# Substitutions in a minibinder against a bacterial archease domain

The target was a bacterial archease domain-containing protein.

Target sequence: MGVLGYAYRNCIEEPALSPHWEHFSHDADMGVRGIGNSLAQAFEQAALAMTAIIVDPPAVRPAERVPIHCECPDQELLLVDWLNALVYEMACRNMLFSRFQLKIEDDRLTGTALGEPVDRERHRPTVEVKGATYTALRVKQRKDGSWLAQCVVDV

Starting binder sequence: MIVVAKNMEEFYEFLDEARAQGYEVEVSPEMVRRFRDEGRPALAILKDPEGRQKLVRVPTDEKYLR

A model of the two together, with the target as the first chain:
Amino acid sequence: MGVLGYAYRNCIEEPALSPHWEHFSHDADMGVRGIGNSLAQAFEQAALAMTAIIVDPPAVRPAERVPIHCECPDQELLLVDWLNALVYEMACRNMLFSRFQLKIEDDRLTGTALGEPVDRERHRPTVEVKGATYTALRVKQRKDGSWLAQCVVDV
Amino acid sequence: MIVVAKNMEEFYEFLDEARAQGYEVEVSPEMVRRFRDEGRPALAILKDPEGRQKLVRVPTDEKYLR
Repeated sequence: MGVLGYAYRNCIEEPALSPHWEHFSHDADMGVRGIGNSLAQAFEQAALAMTAIIVDPPAVRPAERVPIHCECPDQELLLVDWLNALVYEMACRNMLFSRFQLKIEDDRLTGTALGEPVDRERHRPTVEVKGATYTALRVKQRKDGSWLAQCVVDV
Repeated sequence: MIVVAKNMEEFYEFLDEARAQGYEVEVSPEMVRRFRDEGRPALAILKDPEGRQKLVRVPTDEKYLR
């Protein structure tokens, strides 16, 4: 009888059976981690983690589409390029994004960020993300087949 | 869900309340130092027993303090 309850408690951490994102603490900055069933899904979730530092993602309507293109032969550098492209577009367009649709083929990332112009009253953005960094940078397929994509962003 | 504190006193009150409710609280001393000394935002991660996360924030950008 206790074995089932015991095993259940020991297995409470069920990573990555479905796409999700997490934050982690790193000195005075914030780590973003995306987990998905594909490389593209992990990158989408990492972008959601970054968005969640700035604003509650459900508060941002995915109304306007912004194309994103990145190319890099290294998957880890491609993640940094992806996140920094989003930081650039947010600043340049004065927009926030809450949905991401990506394809990653070999060295190329193509996709769409969906969002809307910043509305300070409705969005109440709390902090600015200044950029993605190479700190704690990791992109890999885990033993269970899921993909992990993470790095520290400067806040 | 976003939790926004007005200042560091309210920030710590939220963290203490979260601990009392069974949340695991993750916050770095360096983040607090940089808020105080460099005007950078302070953030803490709250984890419930199921591992779901929330952020508690003290913004420092003037546009967020109004």

All structures and effects described here were computed rather than measured, and real binding may differ.

## The binder's strands and second helix

The first candidate combined Glu26His, in the binder's second strand, with Arg57Tyr, in its fourth. The starting design could not be placed reliably on the target, so neither original residue had assignable contacts. Predicted affinity fell. Trading two charged side chains for rings left the placement uncertain, with no contacts to explain the loss, and the start remained the running best.

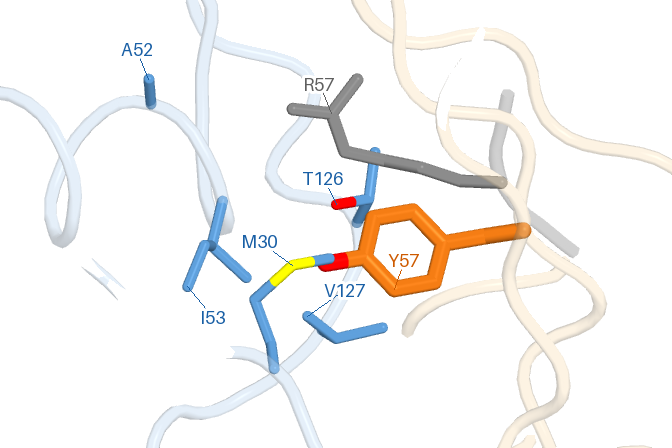
Arg57Tyr is shown with the old side chain in gray, the new one in orange, and target residues including Ala52, Ile53 and Thr126 in blue. These views use one predicted model apiece and draw its polar contacts as dashes; the discussion ignores those that don't recur across predictions.

Met31Tyr replaced a flexible side chain in the binder's second helix with a bulky aromatic one. It was predicted to diminish binding. Like the start, this candidate had no dependable position on the target, which left the cause unclear.

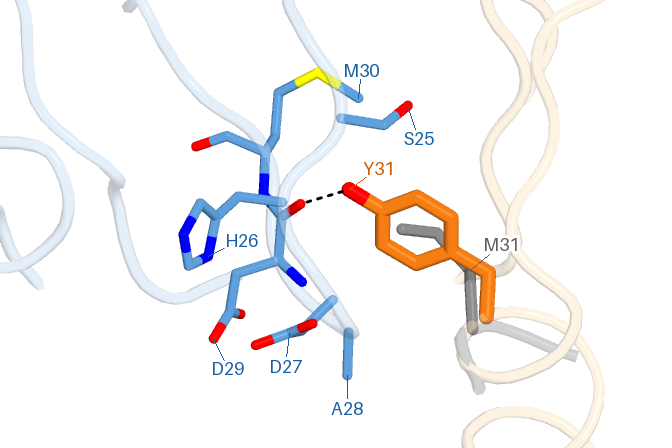
Met31Tyr appears beside the target stretch from Ser25 to Met30.

In the same helix, Glu30Arg reversed a charge while Met31Leu introduced a branched hydrophobic side chain. The pair lowered predicted affinity. Again no trustworthy complex emerged to suggest why, and neither substitution was kept.

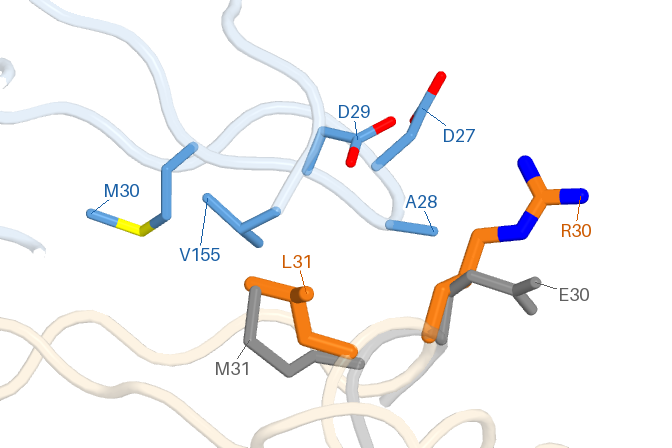
Glu30Arg and Met31Leu are drawn with target residues Asp27 to Met30 and Val155.

Still working from the start, another candidate joined Tyr12Glu, in the first helix, to Arg57Lys. Predicted affinity rose sharply, and this became the running best, now with a well-defined pose. Binder Lys57 hydrogen-bonded to the target's Thr126 and to the backbone of its helical residues Ala52 and Ile53, and it rested against Ile53 and Val127. Binder Glu12 had no lasting partner on the target. A lysine's amino group suits the carbonyl oxygens exposed at the end of a helix, and it may have fitted where arginine's broader tip did not. Because the substitutions came together, however, neither could take sole credit.

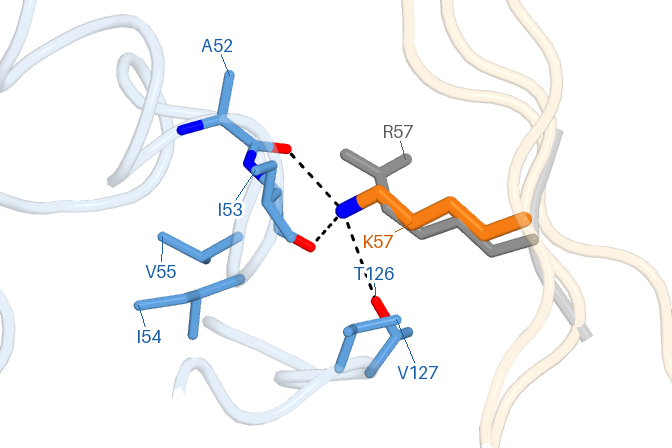
Arg57Lys is shown among target residues including Ala52, Ile53, Thr126 and Val127.

## Around the target's strand and neighboring loops

Glu26Arg and Arg40Ala altered two charged binder residues. Glu26 had lain against target Ser25, hydrogen-bonding to both its side chain and its backbone. Arg40, in a loop, had formed a salt bridge with target Asp154 and a hydrogen bond to the backbone of target Val155, while sitting near the like charge of target Lys130. The pair was predicted to diminish binding greatly. The binder lost its defined pose, plausibly because arginine cannot accept hydrogen bonds as glutamate does, and alanine cannot form a salt bridge.

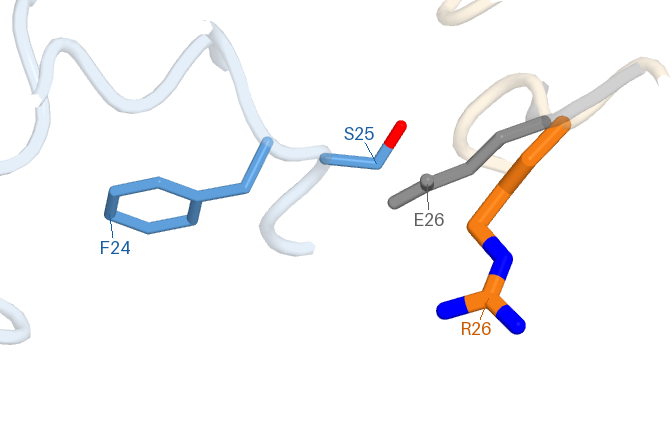
Glu26Arg is laid onto the earlier design's pose beside target Phe24 and Ser25.

Ile2Leu and Leu55Val kept two strand positions hydrophobic but changed their shapes. Binder Ile2 had touched target Asp56, and binder Leu55 had nestled against target His23 and Ile53. Predicted affinity fell steeply, and the complex became uncertain. The shorter valine may have failed to reach both partners, although the shifted branch at position 2 could also have mattered. Even chemically conservative changes can disturb a close fit.

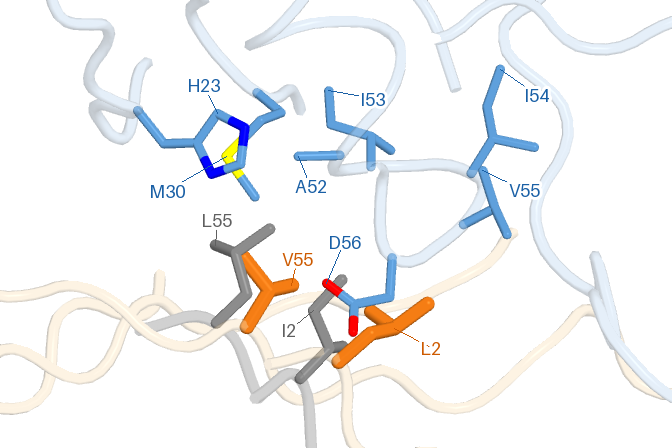
Ile2Leu and Leu55Val appear with target residues including His23, Ile53 and Asp56.

Met31Asp came with Ile45Asn, in the third strand. Binder Met31 had covered target Ala28, Asp29 and Met30, while binder Ile45 had met target His23, Phe24 and Met30. A large fall in predicted affinity followed, with no reliable pose. Polar groups pay a price for leaving water unless they find new hydrogen bonds, which probably made this patch a poor home for them. The new aspartate may also have been repelled by target Asp29.

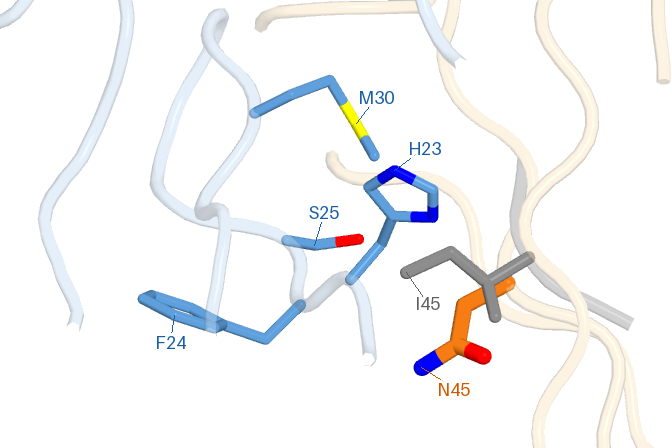
Ile45Asn is overlaid on the earlier pose with target His23, Phe24, Ser25 and Met30.

The next candidate paired Val4Arg with Glu26Met. Val4, in the binder's first strand, had leaned on target Thr126, and Glu26 had supplied the hydrogen bonds to target Ser25. Together they were predicted to diminish binding severely. The binder's placement was again unresolved. Methionine, like arginine before it, lacked the carboxylate that had engaged the serine, but a long, charged side chain at position 4 was another possible cause.

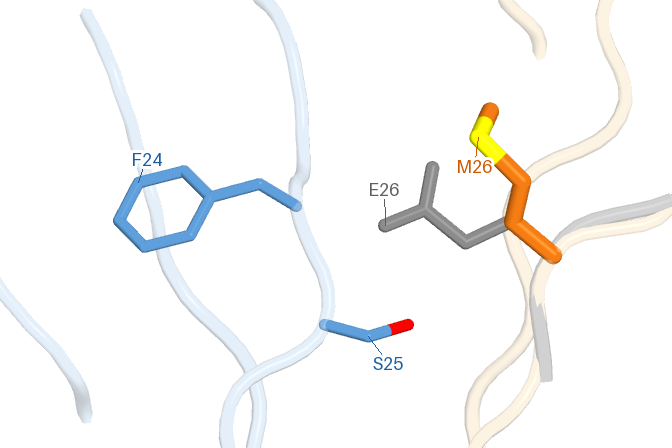
Glu26Met is superimposed on the earlier pose next to target Phe24 and Ser25.

Arg40Pro was combined with Gln53Ile. Binder Arg40 had engaged target Asp154 and Val155, and Gln53, in the binder's fourth strand, had lain along target Glu22 and hydrogen-bonded to the backbone of target His23. Predicted affinity fell far below that of the running best, and no clear pose remained. Neither new side chain could reproduce those polar interactions, and proline may also have strained the loop.

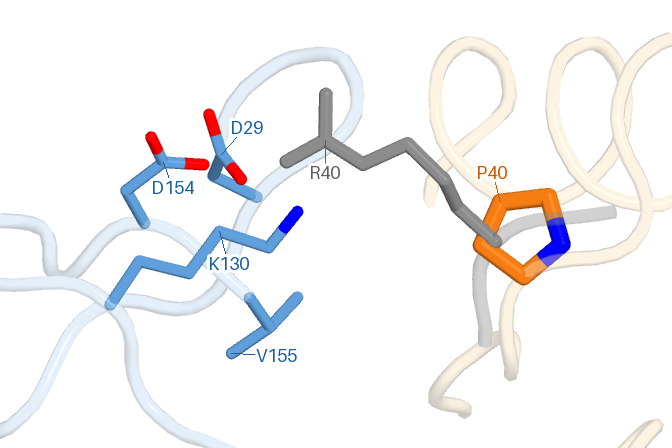
Arg40Pro is placed on the earlier pose with target Asp29, Lys130, Asp154 and Val155.

Ile45Ser and Gln53Lys changed two binder residues that had together contacted the target strand from Glu22 to Phe24. They were predicted to diminish binding heavily. The candidate could not be placed with confidence. Serine, like asparagine earlier, offered little hydrophobic surface at position 45, and lysine lacked glutamine's amide, so either substitution could have loosened the hold on that strand.

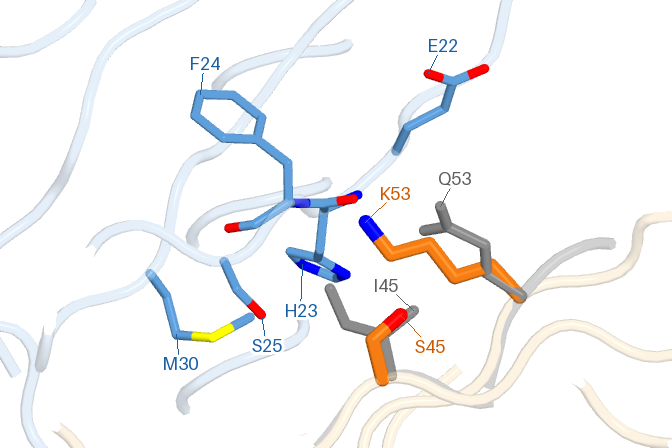
Ile45Ser and Gln53Lys are laid onto the earlier pose beside target Glu22 to Ser25 and Met30.

## Near the target's Thr126 loop

Lys63Tyr changed a loop residue near the binder's C-terminus that had made no consistent contact with the target. Predicted affinity fell sharply. The tyrosine only grazed target Arg120 and Glu128, but the binder as a whole shifted. Binder Glu26 exchanged its earlier hydrogen bonds to target Ser25 for one made through its own backbone, and binder Ser28 lost its bond to the backbone of target Asp27. Meanwhile, binder Met31 and Phe35 gained contact with target Asp27 and Ala28, respectively. That added packing apparently did not make up for the disturbed hydrogen bonds.

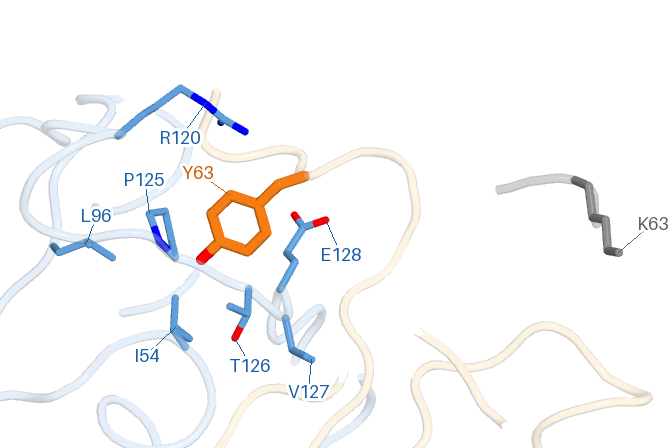
Lys63Tyr is shown near target Arg120, Thr126 and Glu128, with the old binder laid onto the new pose.

Pro41Val replaced a third-strand proline that had touched target Val127 and Val155. It was predicted to boost binding and joined the running best. The valine kept only the contact with Val127. Elsewhere, binder Lys57 drew away from that same target residue, and binder Pro59 from target Thr126, so the contacts did not explain the gain. One possibility is that valine, which favors strands and restores a backbone NH, better supported the binder's own sheet.

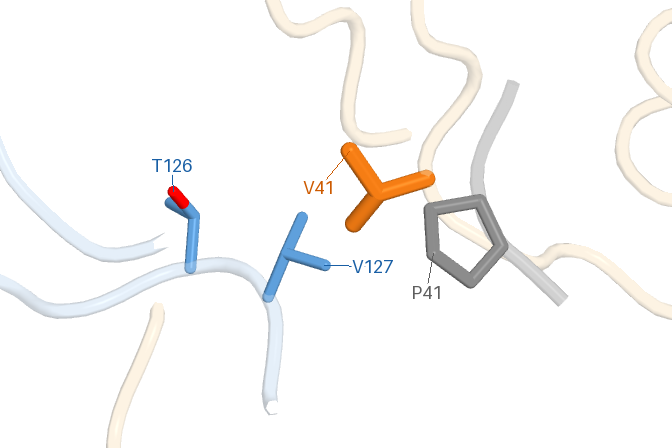
Pro41Val appears beside target Thr126 and Val127, with the old binder overlaid on the new pose.

On this background, Pro59Val in the fourth strand was tried together with Lys63Tyr. Neither old residue had a persistent target contact in the running best. Predicted affinity rose, and both were carried forward. Binder Val59 just brushed target Thr126, while Tyr63 found no steady partner, so contacts again explained little. Replacing another strand proline may have helped, but Pro59Val was never tested alone. The earlier loss with Lys63Tyr suggested that the tyrosine's effect either depended on the surrounding sequence or was outweighed here.

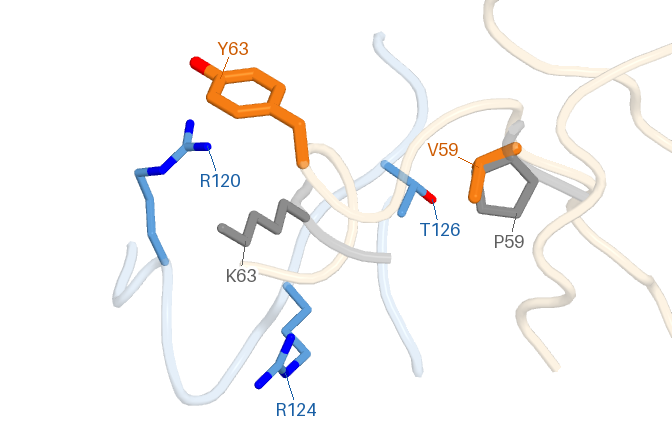
Pro59Val and Lys63Tyr are drawn with target Arg120, Arg124 and Thr126.

## The binder's second helix and fourth strand

Glu30Phe was paired with Arg66Asn. Binder Glu30 had rested on target Asp27 and Ala28, whereas the binder's terminal Arg66 had no regular target contact. The pair was predicted to diminish binding greatly. Phe30 touched the same two target residues and Asn66 stayed free, leaving the loss unexplained by contacts. An aromatic ring may simply have been ill suited to this partly acidic loop.

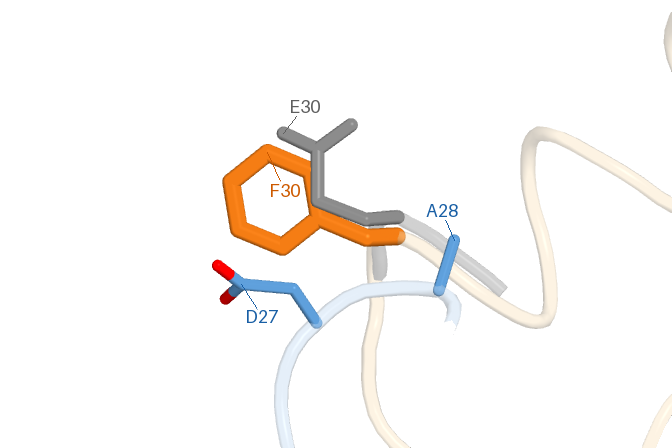
Glu30Phe is shown next to target Asp27 and Ala28.

Glu30Leu and Gln53Phe made two polar positions hydrophobic. Binder Glu30 had met target Asp27 and Ala28, and binder Gln53 had engaged target Glu22 and the His23 backbone. Predicted affinity fell a long way, and the pose became unreliable. Every replacement of Gln53 had removed its amide and accompanied a large loss, which suggested that its hydrogen bond mattered, though each had come with a second substitution.

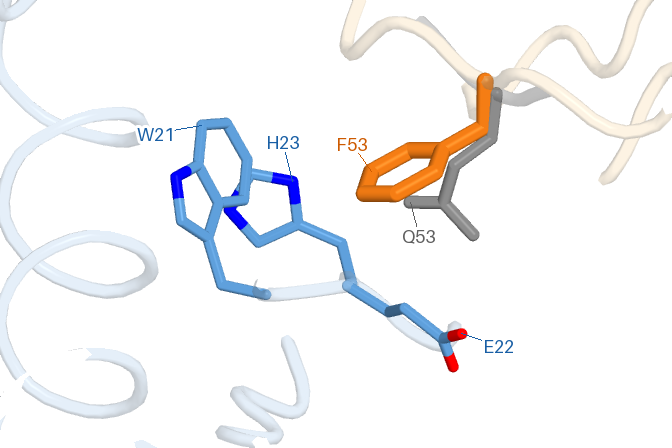
Gln53Phe appears alongside target Trp21, Glu22 and His23.

Lys57Glu reversed a single charge. In the running best, the lysine had hydrogen-bonded to the backbone of target Ala52 and Ile53 and lain against target Ile53 and Val127. This substitution alone was predicted to diminish binding drastically, and the binder no longer had a clear position. Glutamate cannot donate hydrogen bonds to carbonyl oxygens and would probably be repelled by them. The unresolved designs with arginine or tyrosine here were also consistent with a need for a slender, positive donor, although they differed elsewhere too.

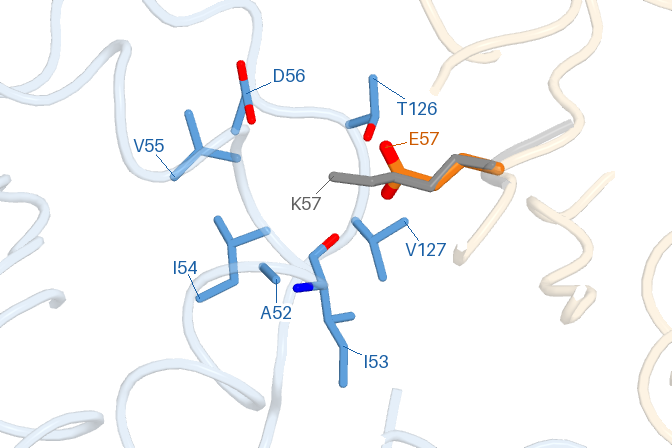
Lys57Glu is superimposed on the earlier pose among target residues including Ala52, Ile53 and Val127.

Arg34Pro changed a second-helix residue that had touched target Ala28 and hydrogen-bonded to the backbone of target Val155. The result was a steep fall in predicted affinity, with no dependable pose. Proline could not supply that bond and tends to break helices, so it may also have displaced binder Glu30 and Met31, a turn away.

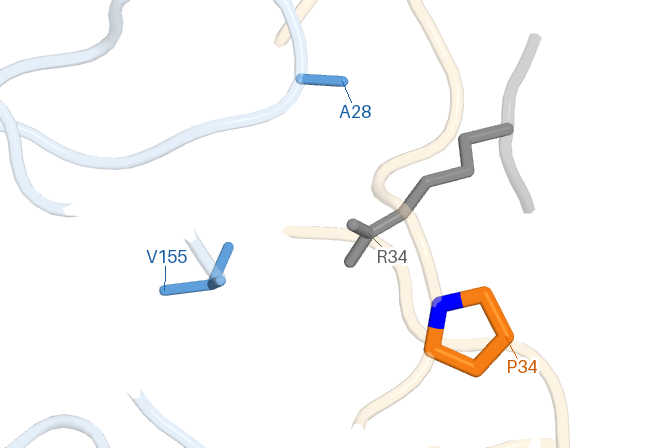
Arg34Pro is laid onto the earlier pose with target Ala28 and Val155.

## The whole interface

The overall best design carried Tyr12Glu, Pro41Val, Arg57Lys, Pro59Val and Lys63Tyr. Its interface was modelled with confidence, and its predicted affinity was far above that of the start.

Best binder sequence: MIVVAKNMEEFEEFLDEARAQGYEVEVSPEMVRRFRDEGRVALAILKDPEGRQKLVKVVTDEYYLR

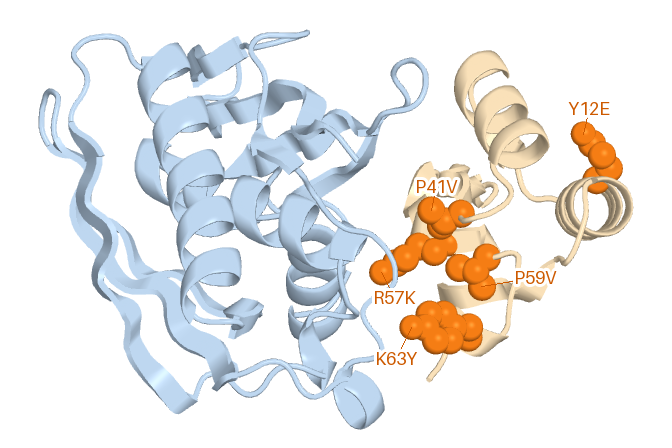
The whole complex is shown with the target in pale blue, the binder in pale orange, and side chains that differ from the start as orange spheres.

The predictions favored a hydrophobic center bordered by well-placed polar groups. In the center, binder Leu43, Ile45 and Leu55 together covered target His23, Phe24, Met30, Ile53 and Val155. Binder Met31 extended the packing to target Ala28 and Asp29, while binder Ile2 and Val41 met target Thr126 and Val127, respectively.

Among the polar positions, the clearest preference was for lysine at binder position 57, donating hydrogen bonds to the backbone of target Ala52 and Ile53. Arginine at 34, reaching the backbone of target Val155, was strongly preferred to proline. Paired substitutions gave less direct support for glutamate at 26 against target Ser25, glutamine at 53 against the target's His23 backbone, and glutamate at 30 beside target Asp27, whose backbone also bonded to binder Ser28. They likewise argued for keeping binder Arg40, although it was not among the best design's contacts.

Overall, the predictions favored keeping these hydrogen-bonding groups and using valine rather than proline at strand position 41, and possibly at 59. They disfavored a negative charge at 57, proline within the contacting helix and, on the evidence of paired changes, smaller or polar side chains in the hydrophobic center.